# A helical minibinder against a methylguanine methyltransferase domain

The starting design is a 78-residue minibinder that rests mainly by its third and fourth helices on the DNA binding domain of a Planctomycetota 6-O-methylguanine DNA methyltransferase.

Target sequence: MLTEFQLKMENAVLGLRPGEVVSFGDIAAAAGRPAAARAAGRMLSQSMDTLPWWRVVYSDGQLPPCNPSVQAERLAEEGVQLAAFRVVRSPLGRFKK

Starting design: PNLSEEEVREFVERAAKILREKGLEVTERVLELLEISIANLPYPEDAEYFLEALEKSDDPMDIVEFTYRFTLKQLRAQ

On binder helix 3, D46, Y49, F50 and A53 lie along the target segment from L63 to S69. On helix 4, F66 and F70 cover a neighbouring surface around target C66. All structures and binding outcomes described here come from computation, and none has been measured. Target residues are labelled as such, and all others belong to the binder. Each candidate is built on and compared with the current lead, initially the starting design.

## Helix 4 and the surface around target M48

The first candidate combines D59Q and R69T. D59 forms a salt bridge with target R38, while R69 hydrogen-bonds to target S45 and lies near the like charge of target R42. Predicted affinity stays about the same, and the starting design is retained. Q59 rests against target R38, and T69 against target S45 and Q46. Relief of charge repulsion may offset the lost polar bonds.

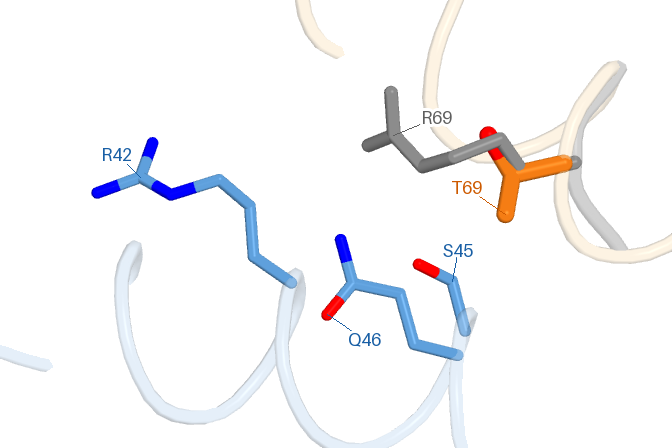
R69T is shown with the old side chain in gray, the new one in orange, and target R42, S45 and Q46 in blue. In every panel, a dashed line is a polar contact in that particular model; the text counts only contacts that most of the models share.

The next candidate carries I36E, T67Y and Q74H. I36 has no steady target contact, T67 touches target C66, and Q74 hydrogen-bonds to target N67. This set is predicted to underperform the current lead. Y67 reaches target P65 as well as C66, but H74 exchanges the hydrogen bond for contact with target M48, and F70 also loses target N67. Those losses may outweigh the added packing.

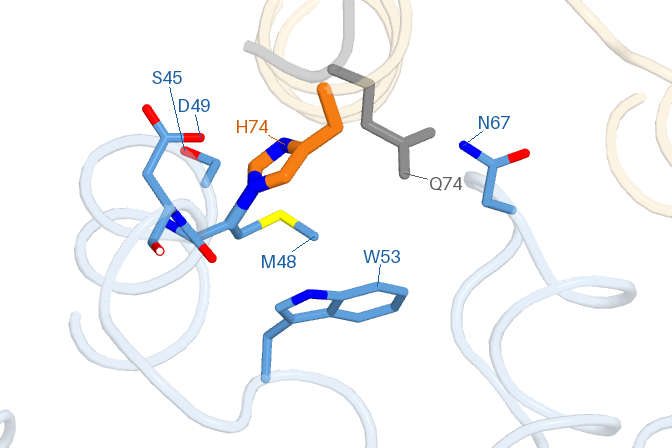
Q74H is shown with target M48, W53 and N67.

F66D, F70Y and Q74V all fall on helix 4. F66 lies against target G41, S45 and C66; F70 against target M48, W53, C66 and N67; and Q74 bonds to target N67. The variant is expected to be far less able to bind, and no reliable binding arrangement emerges. Added polarity on this largely nonpolar face may contribute, but the replacements cannot be separated.

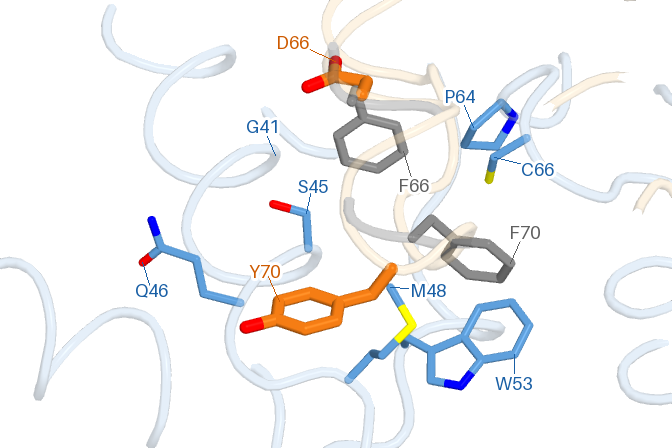
F70Y and F66D are overlaid on the earlier design's pose, near target S45, M48, W53 and C66.

K73S alone shortens a helix 4 lysine that touches target Q46 and M48 and hydrogen-bonds to the backbone of the former. Predicted affinity goes up, and this candidate becomes the current lead. S73 keeps only the contact with target M48, so the contacts do not explain the gain. A short side chain may cost less to immobilize than a flexible lysine.

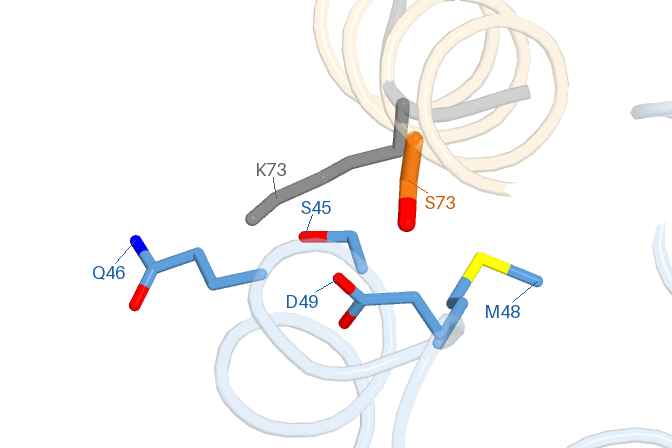
K73S is shown beside target S45, Q46, M48 and D49.

## Helices 3 and 4 around target P65 and N67

Y49K, D59H and F66Y are tried together. Y49 hydrogen-bonds to the backbone of target L63 and nestles among target L63, P65, P68 and F85. D59 pairs with target R38, and F66 covers target G41, S45 and C66. The set falls far below the current lead in the predictions and cannot be placed with confidence. Lysine probably cannot reproduce the packing of the Y49 ring, although the other replacements may contribute.

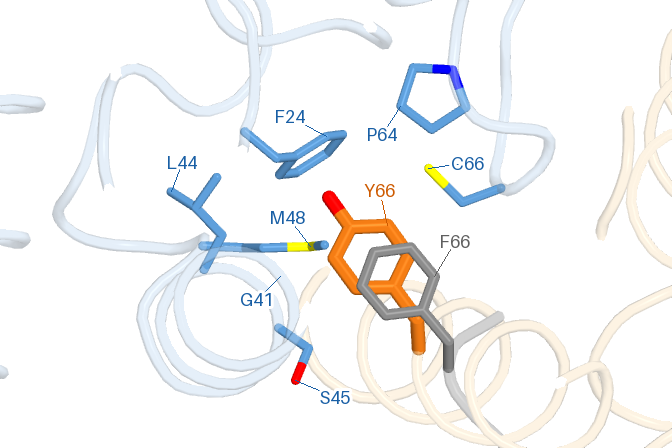
F66Y is shown among target F24, G41, S45 and C66.

Another candidate combines E45H, Q74L and A77Y, at positions that meet target F85, N67 and D49, respectively. The modelled variant is less able to bind. H45 adds a hydrogen bond to target S69 and Y77 stays against target D49, but L74 only grazes target W53 and N67. Giving up the glutamine's hydrogen bond for so little packing is a plausible cost.

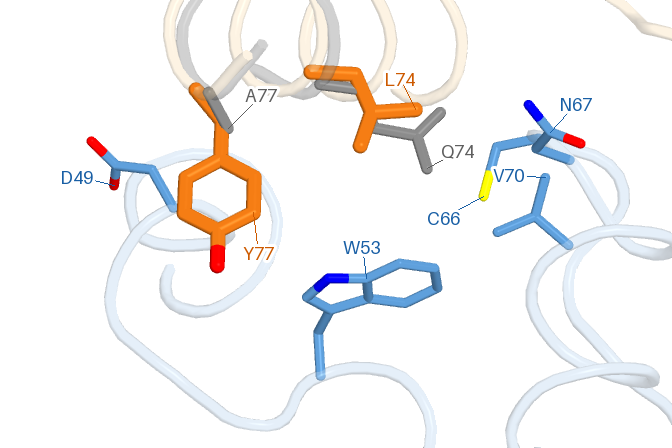
Q74L and A77Y are shown with target D49, W53 and N67.

Y49Q removes the ring lying against target P65, P68 and F85, while D62N neutralizes a helix 4 residue paired with target R38. Predicted affinity drops sharply, and the complex has no well-defined geometry. Glutamine can donate a hydrogen bond but lacks the aromatic face that suits proline rings. That difference, the loss of the salt bridge, or both may be responsible.

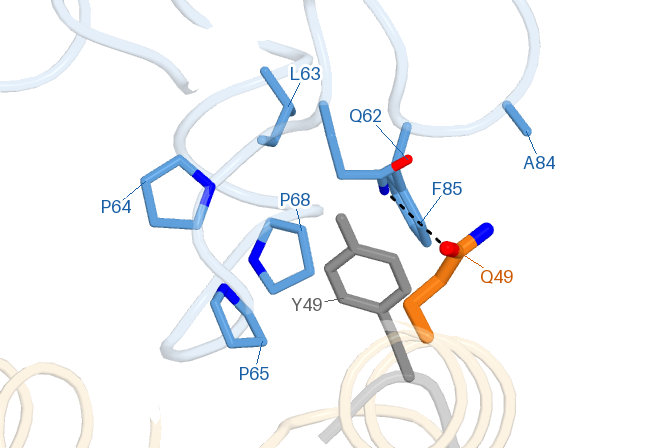
Y49Q is shown with target L63, P65, P68 and F85.

L41E and Y43I alter loop residues touching target N67 and S69, respectively, and Y49E replaces the tyrosine bonded to target L63. The set is predicted to underperform the current lead by a wide margin, with no dependable placement. Every candidate lacking Y49 fares similarly, which suggests that the tyrosine matters, although none changes it alone.

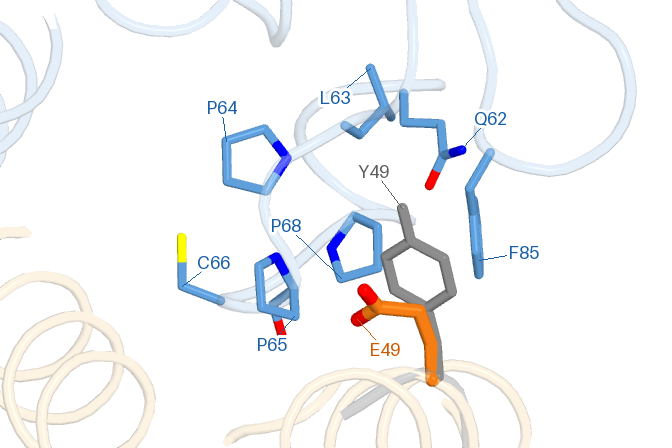
Y49E is overlaid on the earlier design's pose, near target L63, P65, P68 and F85.

L41Y is next paired with F66E. L41 touches target N67, and F66 lies over target G41, S45 and C66. The variant is expected to bind better and becomes the current lead. Y41 hydrogen-bonds to the backbone of target P65, whereas E66 only brushes target C66. The new bond may outweigh the lost packing. Neither replacement is isolated, but a ring at position 66 appears dispensable here.

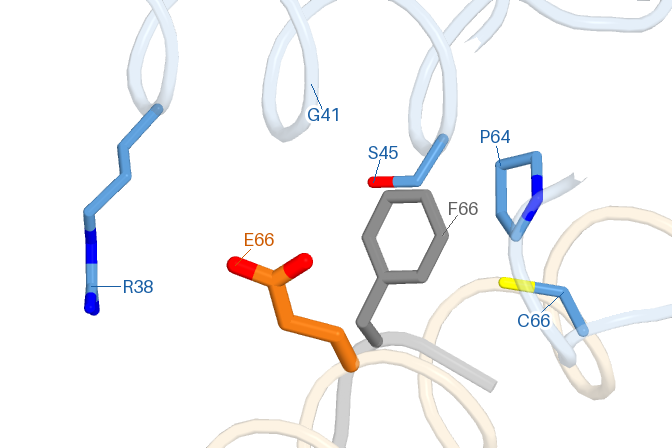
F66E is shown with target R38, G41, S45 and C66.

## The target surface from P65 to S69

D46S alone replaces the helix 3 aspartate that rests on target P68 and hydrogen-bonds to both the backbone and side chain of target S69. Predicted affinity falls steeply, and the binder's position becomes uncertain. Serine is shorter and uncharged, so it probably cannot reproduce the carboxylate's hold on target S69.

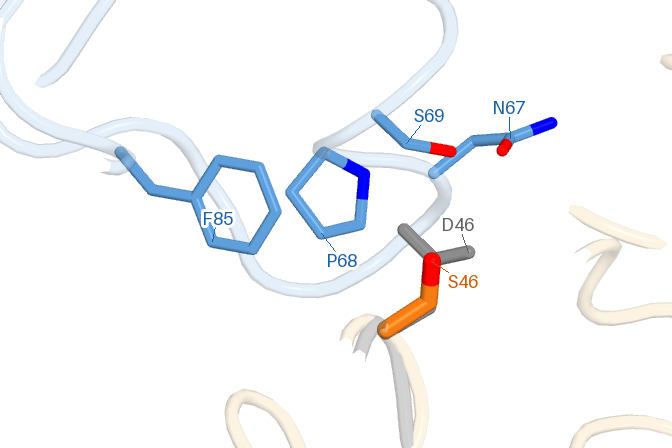
D46S is overlaid on the earlier design's pose, beside target P68 and S69.

I63V, T67V and Q74M lie along helix 4. I63 grazes target P65, T67 touches target C66, and Q74 meets target M48 while bonding to target N67. The set is predicted to outperform the current lead and is carried forward. V63 remains peripheral, V67 contacts target P65 and C66, and M74 lies against target M48 and N67. Better nonpolar packing may compensate for the lost hydrogen bond.

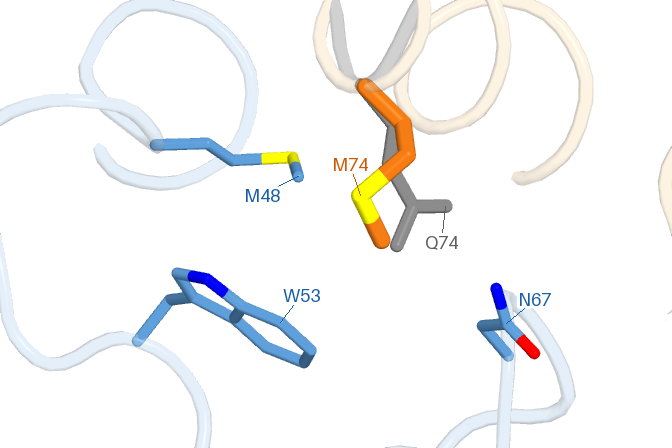
Q74M is shown with target M48, W53 and N67.

D46S returns alongside F50D and F70N. D46 bonds to target S69, F50 touches target P65, and F70 occupies the patch around target M48 and W53. The modelled variant is far less able to bind and has no reliable placement. D46S could account for this by itself, so the cost of making the two aromatic positions polar is unknown.

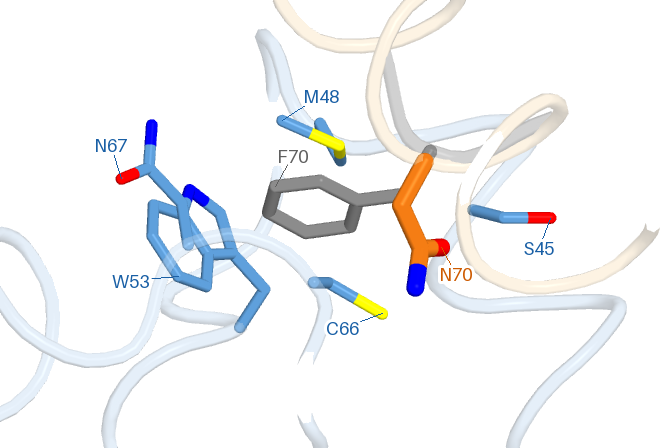
F70N is overlaid on the earlier design's pose, near target M48, W53, C66 and N67.

A further candidate carries E45D, D46G and S73M. E45 lightly touches target F85, D46 engages target P68 and S69, and S73 now bonds to the backbone of target S45 while touching target M48. Predicted affinity goes down greatly, leaving the new contacts unresolved. Glycine has no side chain to offer target S69, so loss of the aspartate is again a likely cause.

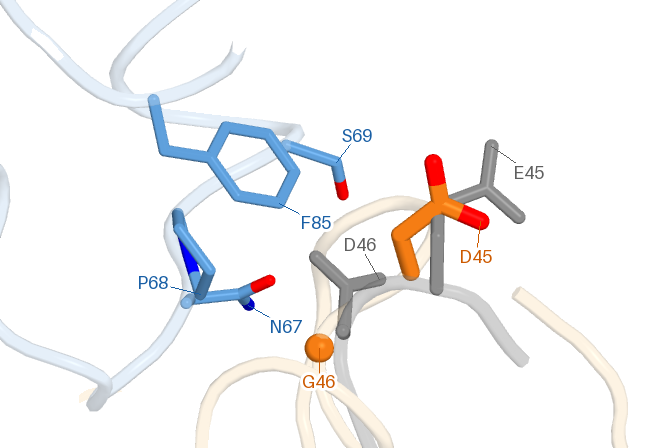
D46G and E45D are overlaid on the earlier design's pose, near target P68, S69 and F85.

## The binder's periphery and the target M48 and S69 sites

P1S, L33K and Y43K are introduced together. Neither P1 nor L33, on helix 2, has a steady target contact, while Y43 rests on target S69. The set is predicted to surpass the current lead and takes its place. S1 and K33 likewise make no steady contact, K43 only skims target S69, and V67 loses target C66. These contacts do not account for the improvement.

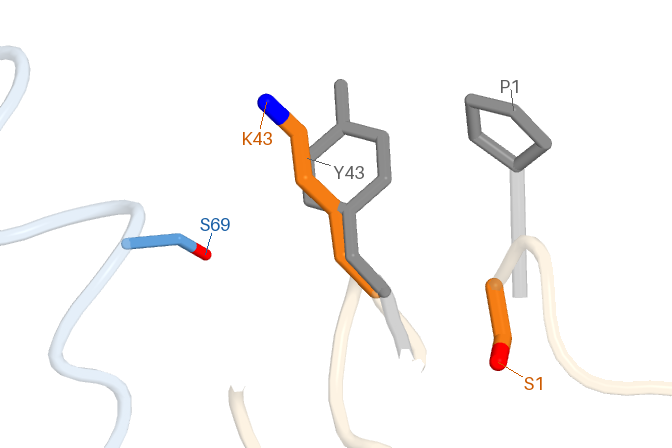
Y43K and P1S are shown with target S69.

F70M and S73E change the ring that meets target M48, W53, C66 and N67 and the serine bonded to the backbone of target S45. The variant is expected to bind less well. M70 touches target S45, M48 and C66 but misses target W53 and N67, and E73 touches target S45 without the bond. F50 also leaves target P65. A new salt bridge between E66 and target R38 apparently fails to make up for these losses.

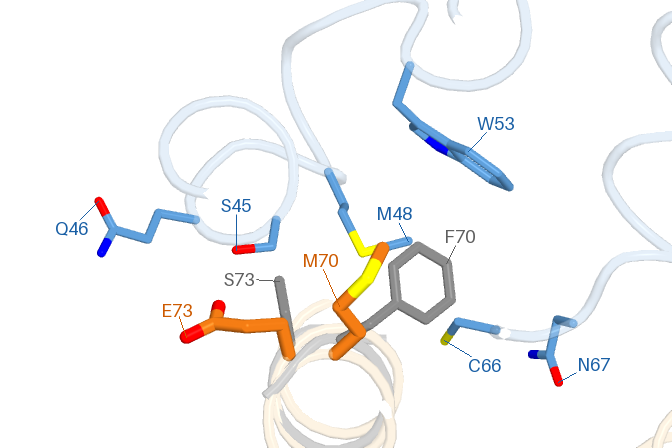
F70M and S73E are shown with target S45, M48, W53 and C66.

E66W, R69F and F70I all place hydrophobic side chains on helix 4. Beforehand, E66 grazes target R42 and C66, R69 touches target S45, and F70 spans the patch that includes target W53. Predicted affinity declines sharply. W66 reaches target F24, G41, P64 and C66, and F69 meets target S45 and Q46. However, I70 misses target W53 and N67, and F50 loses target P65. Extra bulk nearby seems a poor substitute for the fit of F70.

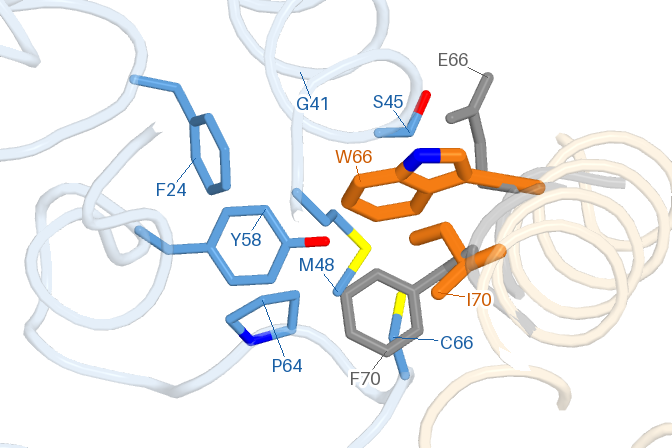
F70I and E66W are shown among target F24, G41, M48, P64 and C66.

Y41I, E66S and M74Q replace residues that, respectively, bond to the backbone of target P65, graze target R42 and C66, and touch target M48. The set roughly matches the current lead in the predictions and is not adopted. All three new side chains make only marginal contact, and F50 loses target P65. D46 gains packing against target N67 and S69, which may compensate.

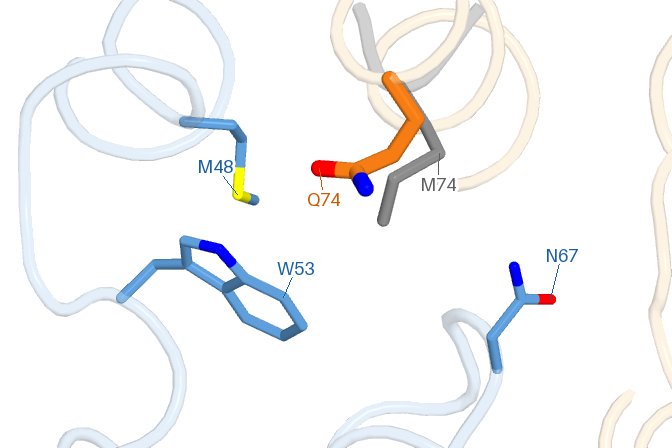
M74Q is shown with target M48, W53 and N67.

In K43G, D46Q and V63S, the aspartate bonded to target S69 changes along with two residues that only brush target S69 and P65. The variant is expected to be much less able to bind, and no trustworthy arrangement is found. Glutamine is longer than aspartate and neutral, so the result fits a need for that residue's particular reach or charge, though the other replacements may contribute.

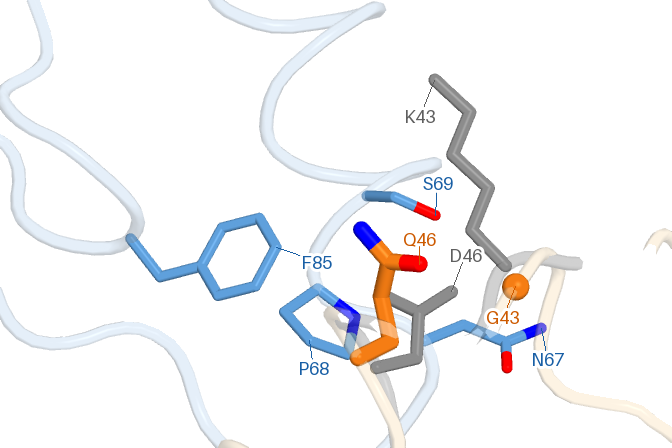
D46Q and K43G are overlaid on the earlier design's pose, near target N67, P68 and S69.

Y41L, F70M and S73I replace the tyrosine bonded to target P65, the ring against target M48 and W53, and the serine bonded to target S45. Predicted affinity goes down by a large margin. L41 only grazes target N67, I73 touches target S45 and M48, and M70 again misses target W53 and N67. Despite some gains elsewhere, losing the bonds to the target backbone probably compounds the loss of the ring.

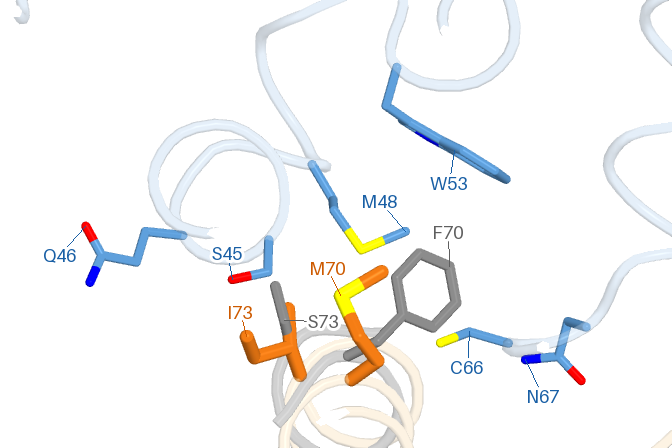
F70M and S73I are shown with target S45, M48, W53 and N67.

## The whole interface

The best design overall is the candidate that introduces P1S, L33K and Y43K, which also inherits K73S, L41Y, F66E, I63V, T67V and Q74M. It is predicted to bind far better than the starting design, and its interface is modelled with confidence.

Final design: SNLSEEEVREFVERAAKILREKGLEVTERVLEKLEISIANYPKPEDAEYFLEALEKSDDPMDVVEEVYRFTLSMLRAQ

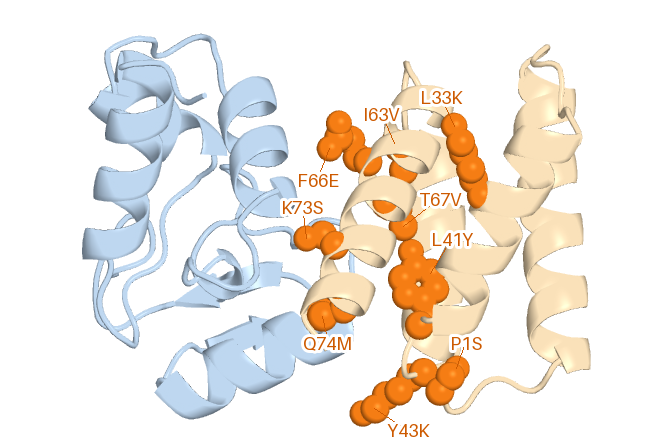
The final complex is shown with the target in pale blue, the binder in pale orange, and side chains that differ from the start as orange spheres.

The predictions favor a binder built around three positions. Position 46 calls for an aspartate that hydrogen-bonds to target S69, the only one of the three supported by a single replacement. Position 49 suits a tyrosine that lies against target P65, P68 and F85 and bonds to the backbone of target L63. Position 70 suits a phenylalanine spanning target M48, W53, C66 and N67, a patch that methionine and isoleucine cover only in part.

Around these, the predictions favor a small serine over lysine at 73. Tyrosine at 41, valine at 67 and methionine at 74 belong to favorable combinations, although 41, 66 and 74 can change together with little effect. The changes to avoid are replacing D46, removing the rings at 49 or 70, and relying on extra hydrophobic bulk or a peripheral salt bridge to make up for a poorer central fit.